User: Which surface of the target does this antibody Fv cover?

The target, a bacterial plasmid stabilization protein: MPADKYQVRFLSIAEEDFTEIISFIAADNPTAAFAMANKIEKNLELLSENPNLGRIPREEEIRILGYRYLIVQNYLIFYTMEEKTIFVHRILHGARNYKTLL

The starting binder: VH: EVQLVESGPALVKPTQTLTLTCSFSGFSSAGLFMIISWIRQPPGKALEWLALIFIAGTDGYITYSSSLKTRLTISKDTSKSQVVLTMTNMDPVDTATYYCARNQGPWDSGFPTPDLWGRGTLVTVSS VL: QPVLTQPPSASGTPGQRVTISCSGSSSDSDGYYVSWYQQVPGTAPKLLIYGDDERASGVPDRFSGSKSATSASLAISGLQSEDEADYYCAASSTGDTMTTVFGGGTKLTVL

Structure prediction before any mutation:
């Protein structure tokens, strides 16, 4: 059976999250910023091939909205799925209270 | 498949400011970041790296050649498909072919290098 | 930033092995990765070797790169007439700056 790839799309706020994270790292270490950007892209590529790879949140309010998340180092990538598309909603540091940000 | 095209004036008078544009296309769907370098080559002479921009969304990390940094400015324009280089106070010794290039490479081997080059644009500085 | 020194010229006959050296200054030699470029006159440079010794896609295996503590070499085995070109080494820094420096280039003549 052929493998289906999902399309990955960023919501505008998720693009802003990505920019903020990478710019913060680059201010101190641009090579590490490049490595983080690449690691996020690699994980999204894996996700496009296996959309259920992410964890399901414990919070019912978030779970019923269809959220899943990936863990990349200290960051959580929150996404939903609709048809053959993965929508990246937020990229947040794992120590944050992400419930209020979704 | 990313493609890069340089554009700008073929002739510039001494003391004028040169503005070059690098237009890129074939951008991948996951391409939220890109690294673009500018490199020049005077006729019959060696390659000289000028500047680099690491584009991540609307921001970018920028670095310049130490010998030319006071004359160079690199930016991403509002279209997000172009990188602009300006070079002030042009002199006949700045006559060169100017290339833009995308930096890419193995993610585990450190900093990526220019791997995809535009065809270059010749800029002549003469009165 | 480092200064990369290459011999200005090199030559060989078809079938021979030729090496081109690239040596750096001592000020920033640590933490650099070396790449090699081929430039046929009138064209843009083409990446041959990256990460010190990795061949770029589509580059024949007769091209190889190596690096020691202070120098790097490009080797071309089985030299062919189409290998006649200019060859540049480049060093790319790591860490808190992103810089690249090119060597002066080596003109390879195939006799």
């Amino acid at each position: 059976m052929p493998a289906d790839k999902y399309q990955v799309r960023f919501l505008s706020i998720a693009e802003e999250d990505f920019t903020e994270i990478i710019s913060f790292i680059a201010a101190d270490n641009p090579t590490a910023a490049f490595a983080m950007a690449n690691k996020i892209e690699k994980n999204l590529e894996l996700l496009s091939e296996n959309p259920n790879l992410g964890r399901i949140p414990r919070e019912e309010e978030i779970r019923i909205l269809g959220y899943r998340y990936l863990i990349v180092q200290n960051y959580l990538i929150f996404y939903t799925m609709e048809e053959k598309t993965i929508f990246v909603h937020r990229i947040l540091h794992g120590a944050r209270n992400y419930k209020t940000l979704l | 498949e990313v493609q890069l095209v340089e554009s700008g004036p073929a002739l510039v008078k001494p003391t004028q400011t040169l503005t070059l544009t690098c237009s890129f296309s074939g951008f991948s769907s996951a391409g939220l970041f890109m690294i673009i370098s500018w490199i020049r080559q005077p006729p019959g002479k060696a390659l000289e790296w000028l500047a680099l921009i690491f584009i991540a969304g609307t921001d970018g990390y920028i670095t310049y050649s130490s010998s030319l940094k006071t004359r160079l400015t690199i930016s991403k324009d509002t279209s997000k498909s172009q990188v602009v280089l300006t070079m002030t106070n042009m002199d006949p010794v700045d006559t060169a072919t100017y290339y833009c290039a995308r930096n890419q490479g193995p993610w585990d081997s450190g900093f990526p290098t220019p791997d995809l080059w535009g065809r270059g644009t010749l800029v002549t500085v003469s009165s | 930033q480092p200064v990369l020194t290459q011999p200005p010229s090199a030559s060989g006959t078809p079938g021979q092995r030729v090496t081109i050296s690239c040596s750096g200054s001592s000020s920033d030699s640590d933490g650099y990765y070396v790449s090699w470029y081929q430039q046929v006159p009138g064209t843009a440079p083409k990446l041959l070797i990256y990460g010190d010794d990795e061949r770029a896609s589509g580059v024949p295996d007769r091209f190889s790169g190596s690096k020691s503590a202070t120098s790097a070499s490009l080797a071309i085995s089985g030299l062919q007439s189409e290998d006649e070109a200019d060859y540049y080494c480049a060093a790319s820094s790591t860490g808190d700056t992103m810089t690249t420096v090119f060597g002066g280039g080596t003109k390879l003549t195939v006799l």

Advisor: It covers a mostly helical face, where hydrophobic side chains lie among polar ones. The heavy chain's loops reach target Phe10, Phe18, Ile22 and Phe34, while light CDR3 meets target Pro30 and Thr31. All structures and outcomes here are a model's predictions, and real binding may differ.

Numbering is sequential along each chain. Binder residues are marked heavy or light, and the rest belong to the target.

User: What does heavy Tyr61→Phe do?

Advisor: The model finds this variant about as likely to bind as the start, which remains the running best. Without its hydroxyl, this CDR2 ring moves from target Pro30 to Ser23 and Ala26, and the backbone of heavy Thr58 gains a hydrogen bond to Thr19. The exchange appears to be an even one.

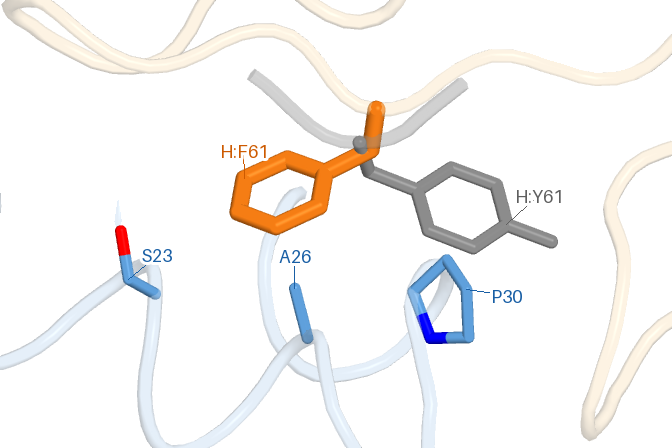
Heavy Tyr61→Phe, with the old side chain gray, the new one orange, and target Ser23, Ala26 and Pro30 blue. Dashes in these pictures mark polar contacts in a single prediction; a bond that most other predictions lack is treated as absent in the text.

User: And heavy Ile35→Leu?

Advisor: Binding is less likely by the model, so the swap is dropped. Either side chain at this CDR1 position rests against target Phe34, and heavy Ser28 even gains a hydrogen bond to Glu41. The contacts don't explain the decline.

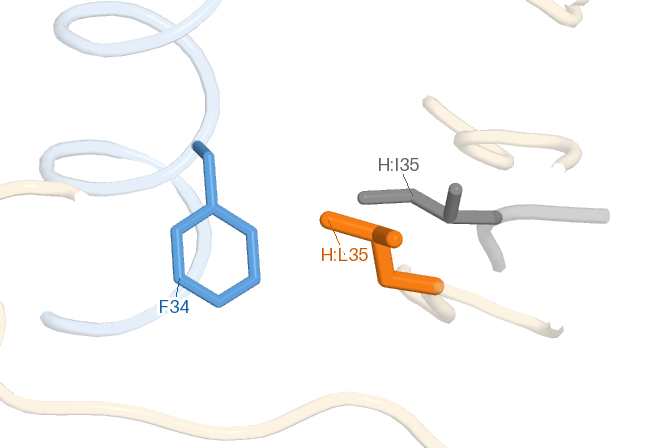
Heavy Ile35→Leu beside target Phe34.

User: What about heavy Phe54→His?

Advisor: That variant is predicted to be far less likely to bind and is discarded. The CDR2 phenylalanine lies against target Ile22, Ala33 and Phe34, whereas histidine cannot be placed reliably. A smaller, more polar ring probably suits this greasy patch poorly.

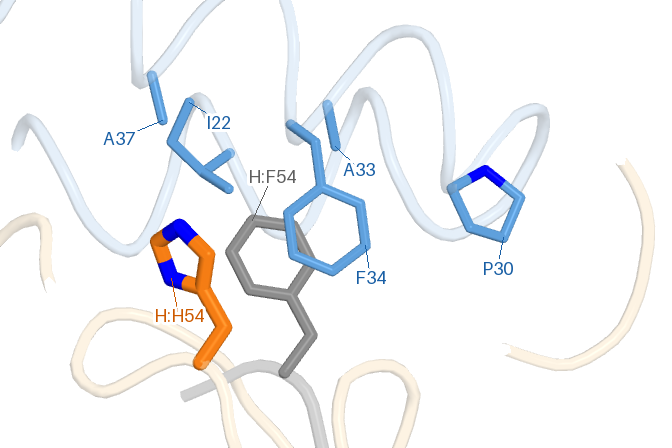
Heavy Phe54→His with target Ile22, Ala33 and Phe34.

User: How does heavy Ile35→Pro + light Asp96→Asn fare?

Advisor: The predicted chance of binding hardly changes, and neither swap is kept. Heavy Pro35 still meets target Phe34, and light Asn96 settles against Pro30, which the aspartate only grazes. The binder shifts, gaining contacts such as heavy Ile55 with Ile22, while heavy Phe33 leaves Phe34 and Ala37. Gains and losses may cancel.

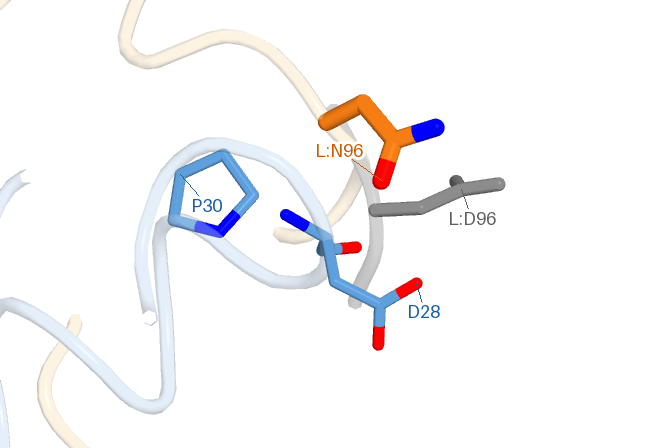
Light Asp96→Asn near target Asp28 and Pro30.

User: What happens with heavy Phe54→Ile?

Advisor: The model makes it less likely to bind than the start, so phenylalanine stays. Its contacts with target Ile22, Ala33 and Phe34 give way to an uncertain placement. Taken with the histidine result, this suggests the site needs a large nonpolar ring, beyond hydrophobicity alone.

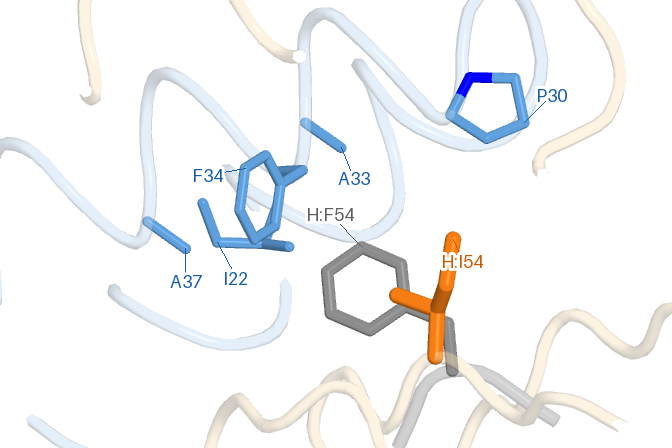
Heavy Phe54→Ile with target Ile22, Ala33 and Phe34.

User: And light Gly95→Trp?

Advisor: Predicted binding becomes less likely, and the swap is set aside. The glycine's backbone forms a hydrogen bond to target Thr31, while the tryptophan variant has no dependable pose. Such a bulky side chain may be hard to accommodate here.

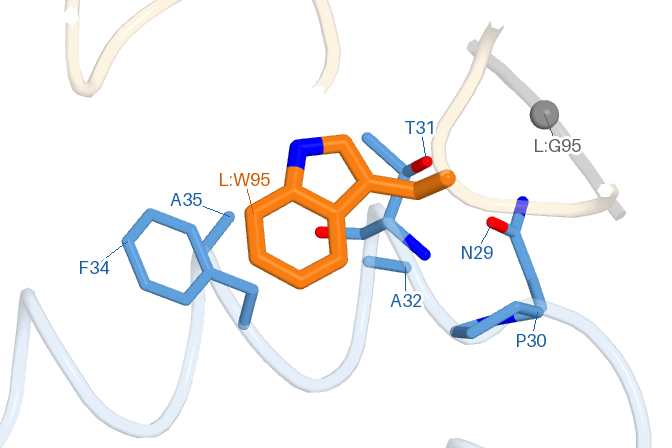
Light Gly95→Trp laid onto the earlier pose, near target Asn29, Pro30, Thr31 and Phe34.

User: What about light Gly95→Phe?

Advisor: This too is less likely to bind, by the model, and the start stands. The backbone hydrogen bond to target Thr31 survives, so its loss cannot be the cause. Both aromatic swaps fit the idea that the loop benefits from glycine's small size or flexibility.

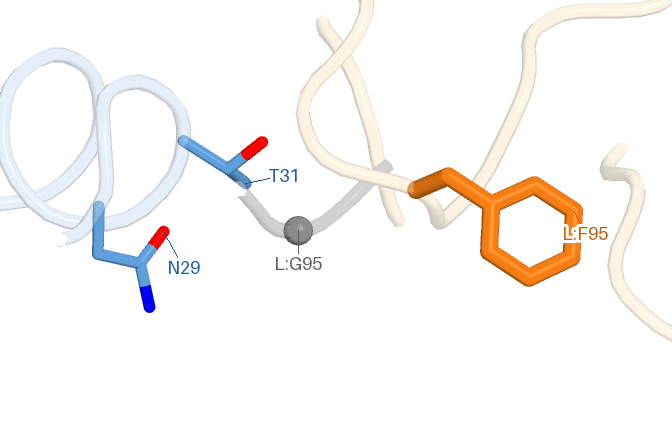
Light Gly95→Phe beside target Asn29 and Thr31.

User: What comes of heavy Gly105→Thr + light Thr94→Tyr?

Advisor: The pair is more likely to bind, by the model, and becomes the running best. Light Tyr94 lies against target Thr31, which the threonine only brushes. In CDR3, heavy Thr105 just reaches Phe34 and Asn38, where glycine has no stable contact, and neighboring heavy Gln104 now meets Phe34. Wider coverage of this helix may help, though neither swap can be credited alone.

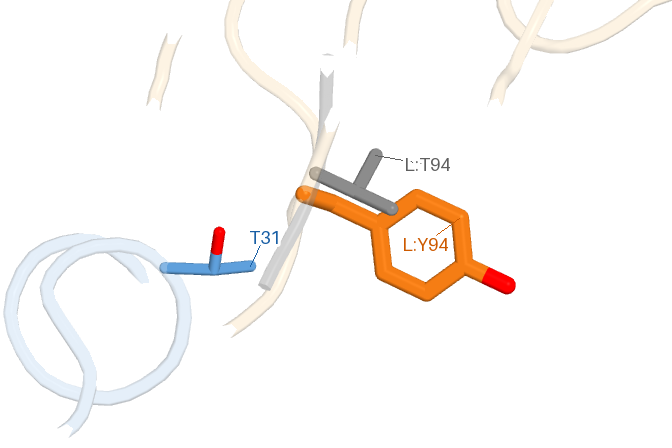
Light Thr94→Tyr beside target Thr31.

User: On that background, what does heavy Leu32→Ile do?

Advisor: It raises the predicted likelihood of binding and is carried forward. Leucine at this CDR1 position touches target Phe10 and Phe18. Isoleucine keeps both, adds Ile40, Glu41 and Leu44, and forms a backbone hydrogen bond to Glu41.

Nearby, heavy Ser29 hydrogen-bonds to the backbone of Val8, and heavy Ala30 reaches Leu44 and Glu45, although heavy Phe33 loses Phe18 and heavy Gln104 loses Phe34. Branching closer to the backbone seems to seat the whole loop better.

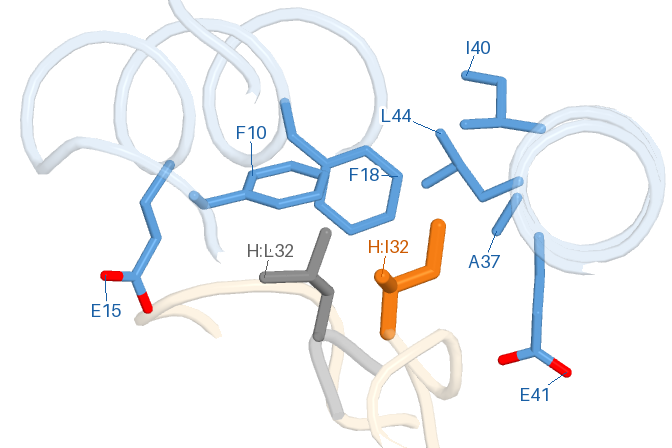
Heavy Leu32→Ile among target Phe10, Phe18, Ile40, Glu41 and Leu44.

User: And heavy Ile32→Val?

Advisor: Binding is far less likely in the model, so isoleucine stays. Valine holds none of its contacts steadily, the binder shifts, and heavy Ser29 and heavy Ala30 lose their partners too. Valine branches the same way but is one carbon shorter, so reach probably matters along with shape.

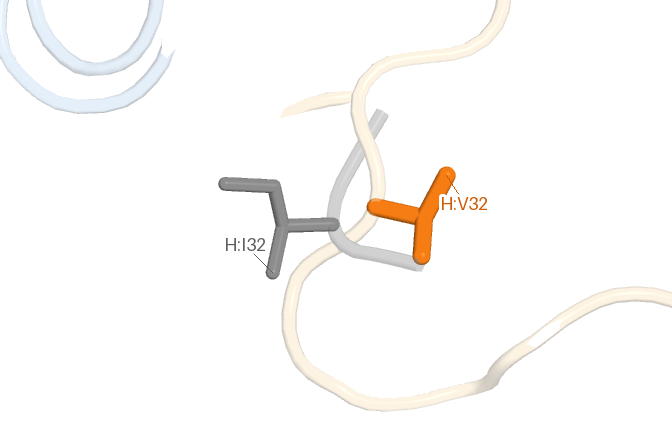
Heavy Ile32→Val, with the old binder laid onto the new pose.

User: How about heavy Thr58→His?

Advisor: The model rates it far less likely to bind than the running best, and it is dropped. This CDR2 position keeps its backbone hydrogen bond to target Thr19 but leaves Glu15. Despite some gains elsewhere, heavy Ile32 loses Ile40 and Leu44, and heavy Phe33 loses Asn38. The larger ring may disturb how the neighboring loop sits.

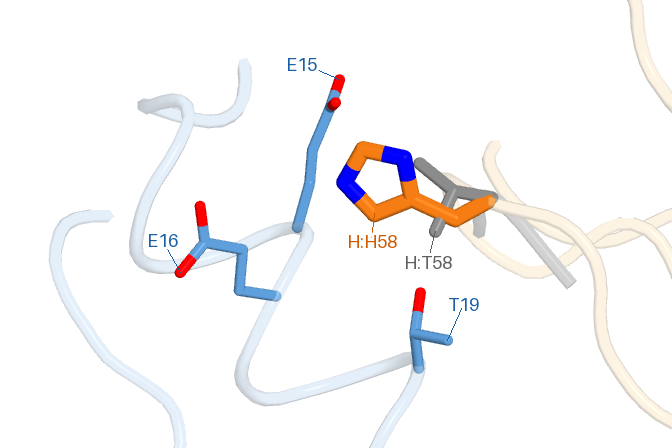
Heavy Thr58→His near target Glu15, Glu16 and Thr19.

User: What does heavy Phe33→Tyr change?

Advisor: Binding stays about equally likely by the model, so the running best is unchanged. Both rings contact target Phe34, Ala37, Asn38 and Glu41. Tyrosine adds a hydrogen bond to Asn38, while heavy Trp107 loses Lys42. The new bond may bring little because it replaces bonds to water.

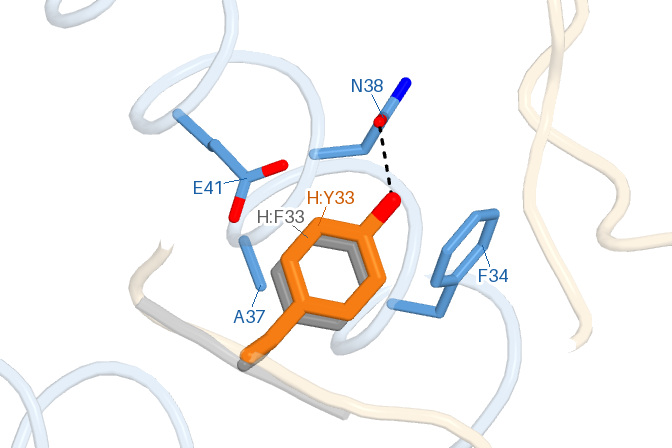
Heavy Phe33→Tyr with target Phe34, Ala37, Asn38 and Glu41.

User: And heavy Ala56→Ile?

Advisor: This variant is predicted to be more likely to bind and takes over as the running best. The CDR2 alanine touches target Phe18 and Ile22, while isoleucine touches only Ile22. Heavy Phe33 regains Phe18, but heavy Phe54 loses Ile22 and Ala37, and heavy Thr58 loses Glu15. A larger hydrophobic side chain may cover Ile22 more snugly, though the contacts alone don't account for the gain.

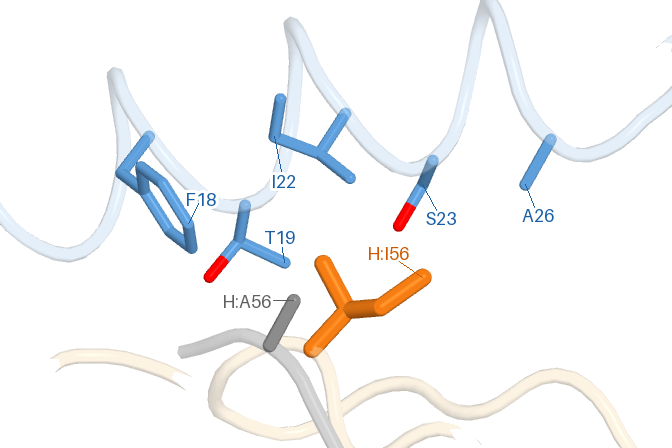
Heavy Ala56→Ile near target Phe18, Thr19, Ile22 and Ser23.

User: What about heavy Phe33→Tyr + heavy Pro106→Gly?

Advisor: Together they make binding far less likely, by the model, and neither is kept. Heavy Tyr33 hydrogen-bonds to target Glu41 but leaves Asn38. The backbone of heavy Gly106 bonds to Asn38, which proline only skims. The binder moves, with CDR2 gaining contacts and heavy Ala30 losing Leu44. Tyrosine alone is neutral on the earlier background, so losing proline's rigidity is a plausible but unisolated cause.

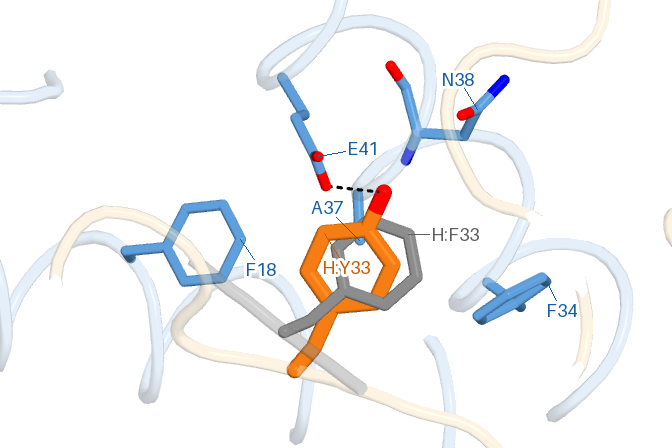
Heavy Phe33→Tyr with target Phe18, Phe34, Ala37, Asn38 and Glu41.

User: How does heavy Tyr61→Ile + light Asp96→Pro do?

Advisor: The predicted likelihood of binding falls sharply, and the pair is discarded. Heavy Ile61 gives up the tyrosine's contact with target Pro30 and merely grazes Ala26. Light Pro96 loses the aspartate's faint touch on Asp28 and Pro30. The shifted binder gains some heavy-chain hydrogen bonds, but Thr31 loses both heavy Phe111 and its bond to light Gly95. Either the missing ring or a stiffened light loop could contribute.

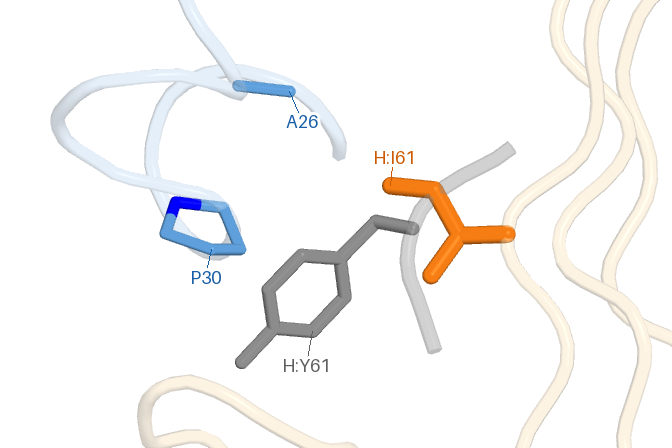
Heavy Tyr61→Ile near target Ala26 and Pro30.

User: And heavy Tyr61→Thr + light Gly95→Leu?

Advisor: By the model, this variant is far less likely to bind, so the running best holds. The original residues engage target Pro30 and Thr31, and neither replacement can be positioned with confidence. Removing the ring and enlarging the glycine both echo earlier setbacks, but their effects can't be separated.

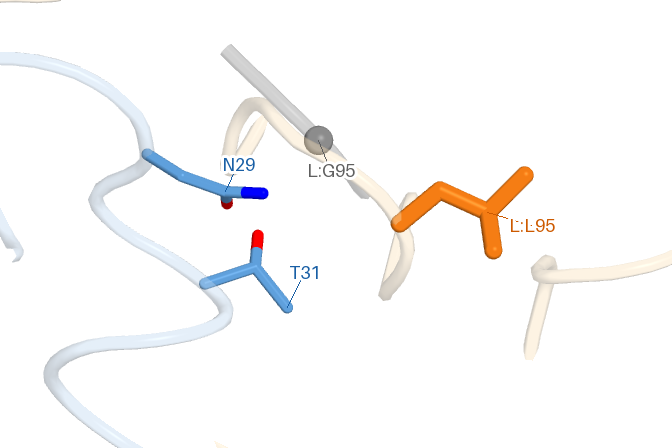
Light Gly95→Leu beside target Asn29 and Thr31.

User: What does heavy Ser109→Gly do?

Advisor: It leaves the design less likely to bind in the model, and serine is retained. This CDR3 position trades glancing contacts with target Phe34 and Asn38 for one with Ala35. That explains little, though glycine might loosen the loop.

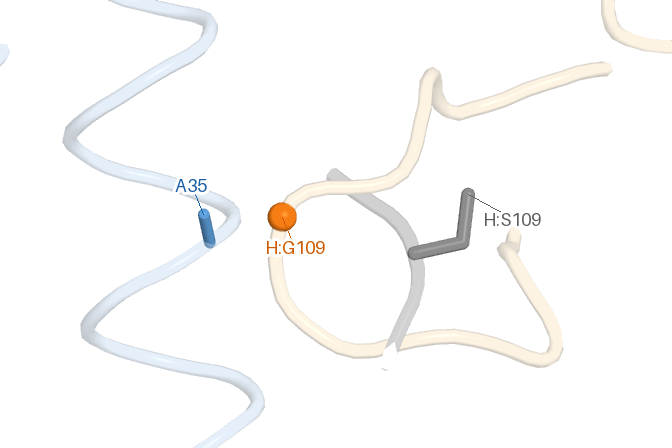
Heavy Ser109→Gly near target Ala35.

User: What about heavy Gly57→Tyr + heavy Pro112→Leu?

Advisor: The model judges binding far less likely, and both swaps are dropped. Heavy Gly57 sits just within reach of target Thr19 and heavy Pro112 rests on Phe34, whereas their replacements have no reliable placement. Glycine and proline often set loop shape, so either swap could distort the binding surface.

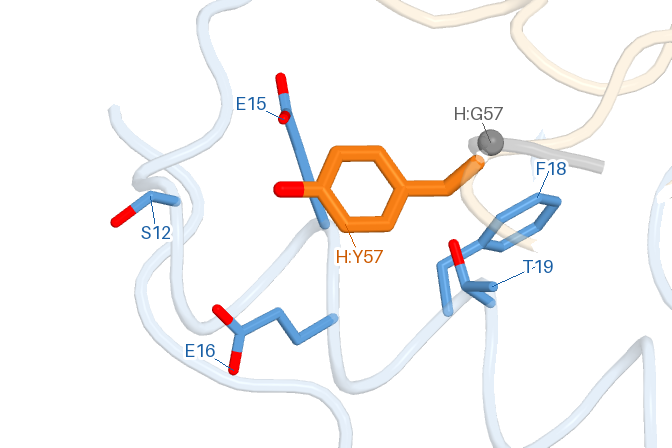
Heavy Gly57→Tyr laid onto the earlier pose, near target Glu15, Glu16, Phe18 and Thr19.

User: Which design comes out best overall?

Advisor: The one carrying heavy Leu32→Ile + heavy Ala56→Ile + heavy Gly105→Thr + light Thr94→Tyr. The model finds it far more likely to bind than the start and is confident in its interface.

Its sequences: VH: EVQLVESGPALVKPTQTLTLTCSFSGFSSAGIFMIISWIRQPPGKALEWLALIFIIGTDGYITYSSSLKTRLTISKDTSKSQVVLTMTNMDPVDTATYYCARNQTPWDSGFPTPDLWGRGTLVTVSS VL: QPVLTQPPSASGTPGQRVTISCSGSSSDSDGYYVSWYQQVPGTAPKLLIYGDDERASGVPDRFSGSKSATSASLAISGLQSEDEADYYCAASSYGDTMTTVFGGGTKLTVL

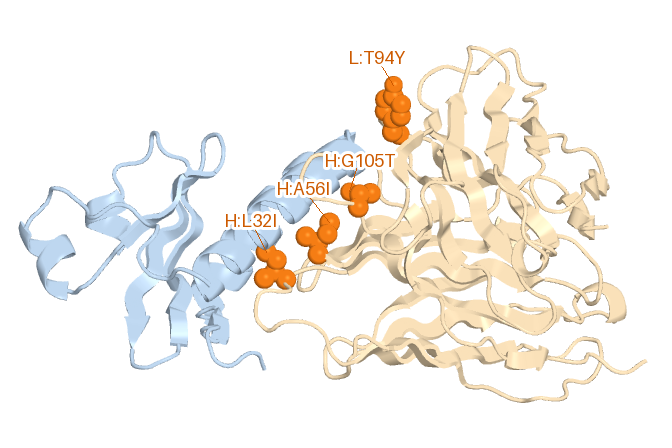
The final complex, with the target pale blue, the binder pale orange and side chains that differ from the start as orange spheres.

User: What does this target want from a binder?

Advisor: The predictions favor closely fitted hydrophobic side chains across its helical face. That means isoleucine at heavy 32 against target Phe10, Phe18 and Ile40, and another at heavy 56 against Ile22. Around Phe34, they favor phenylalanine at heavy 54 and an aromatic ring at heavy 33, supported by heavy Ile35 and heavy Pro112.

At Pro30 and Thr31, the favored design keeps a ring at heavy 61 and glycine at light 95, whose backbone supplies a hydrogen bond. Light Tyr94 and heavy Thr105 are supported only as a pair.

The predictions argue against valine at heavy 32, leucine at heavy 35, histidine or isoleucine at heavy 54, histidine at heavy 58, glycine at heavy 109 and bulk at light 95. Replacing the heavy CDR3 prolines also looks risky, though that evidence comes from paired swaps. On this surface, side-chain fit and loop shape appear to matter more than an extra hydrogen bond.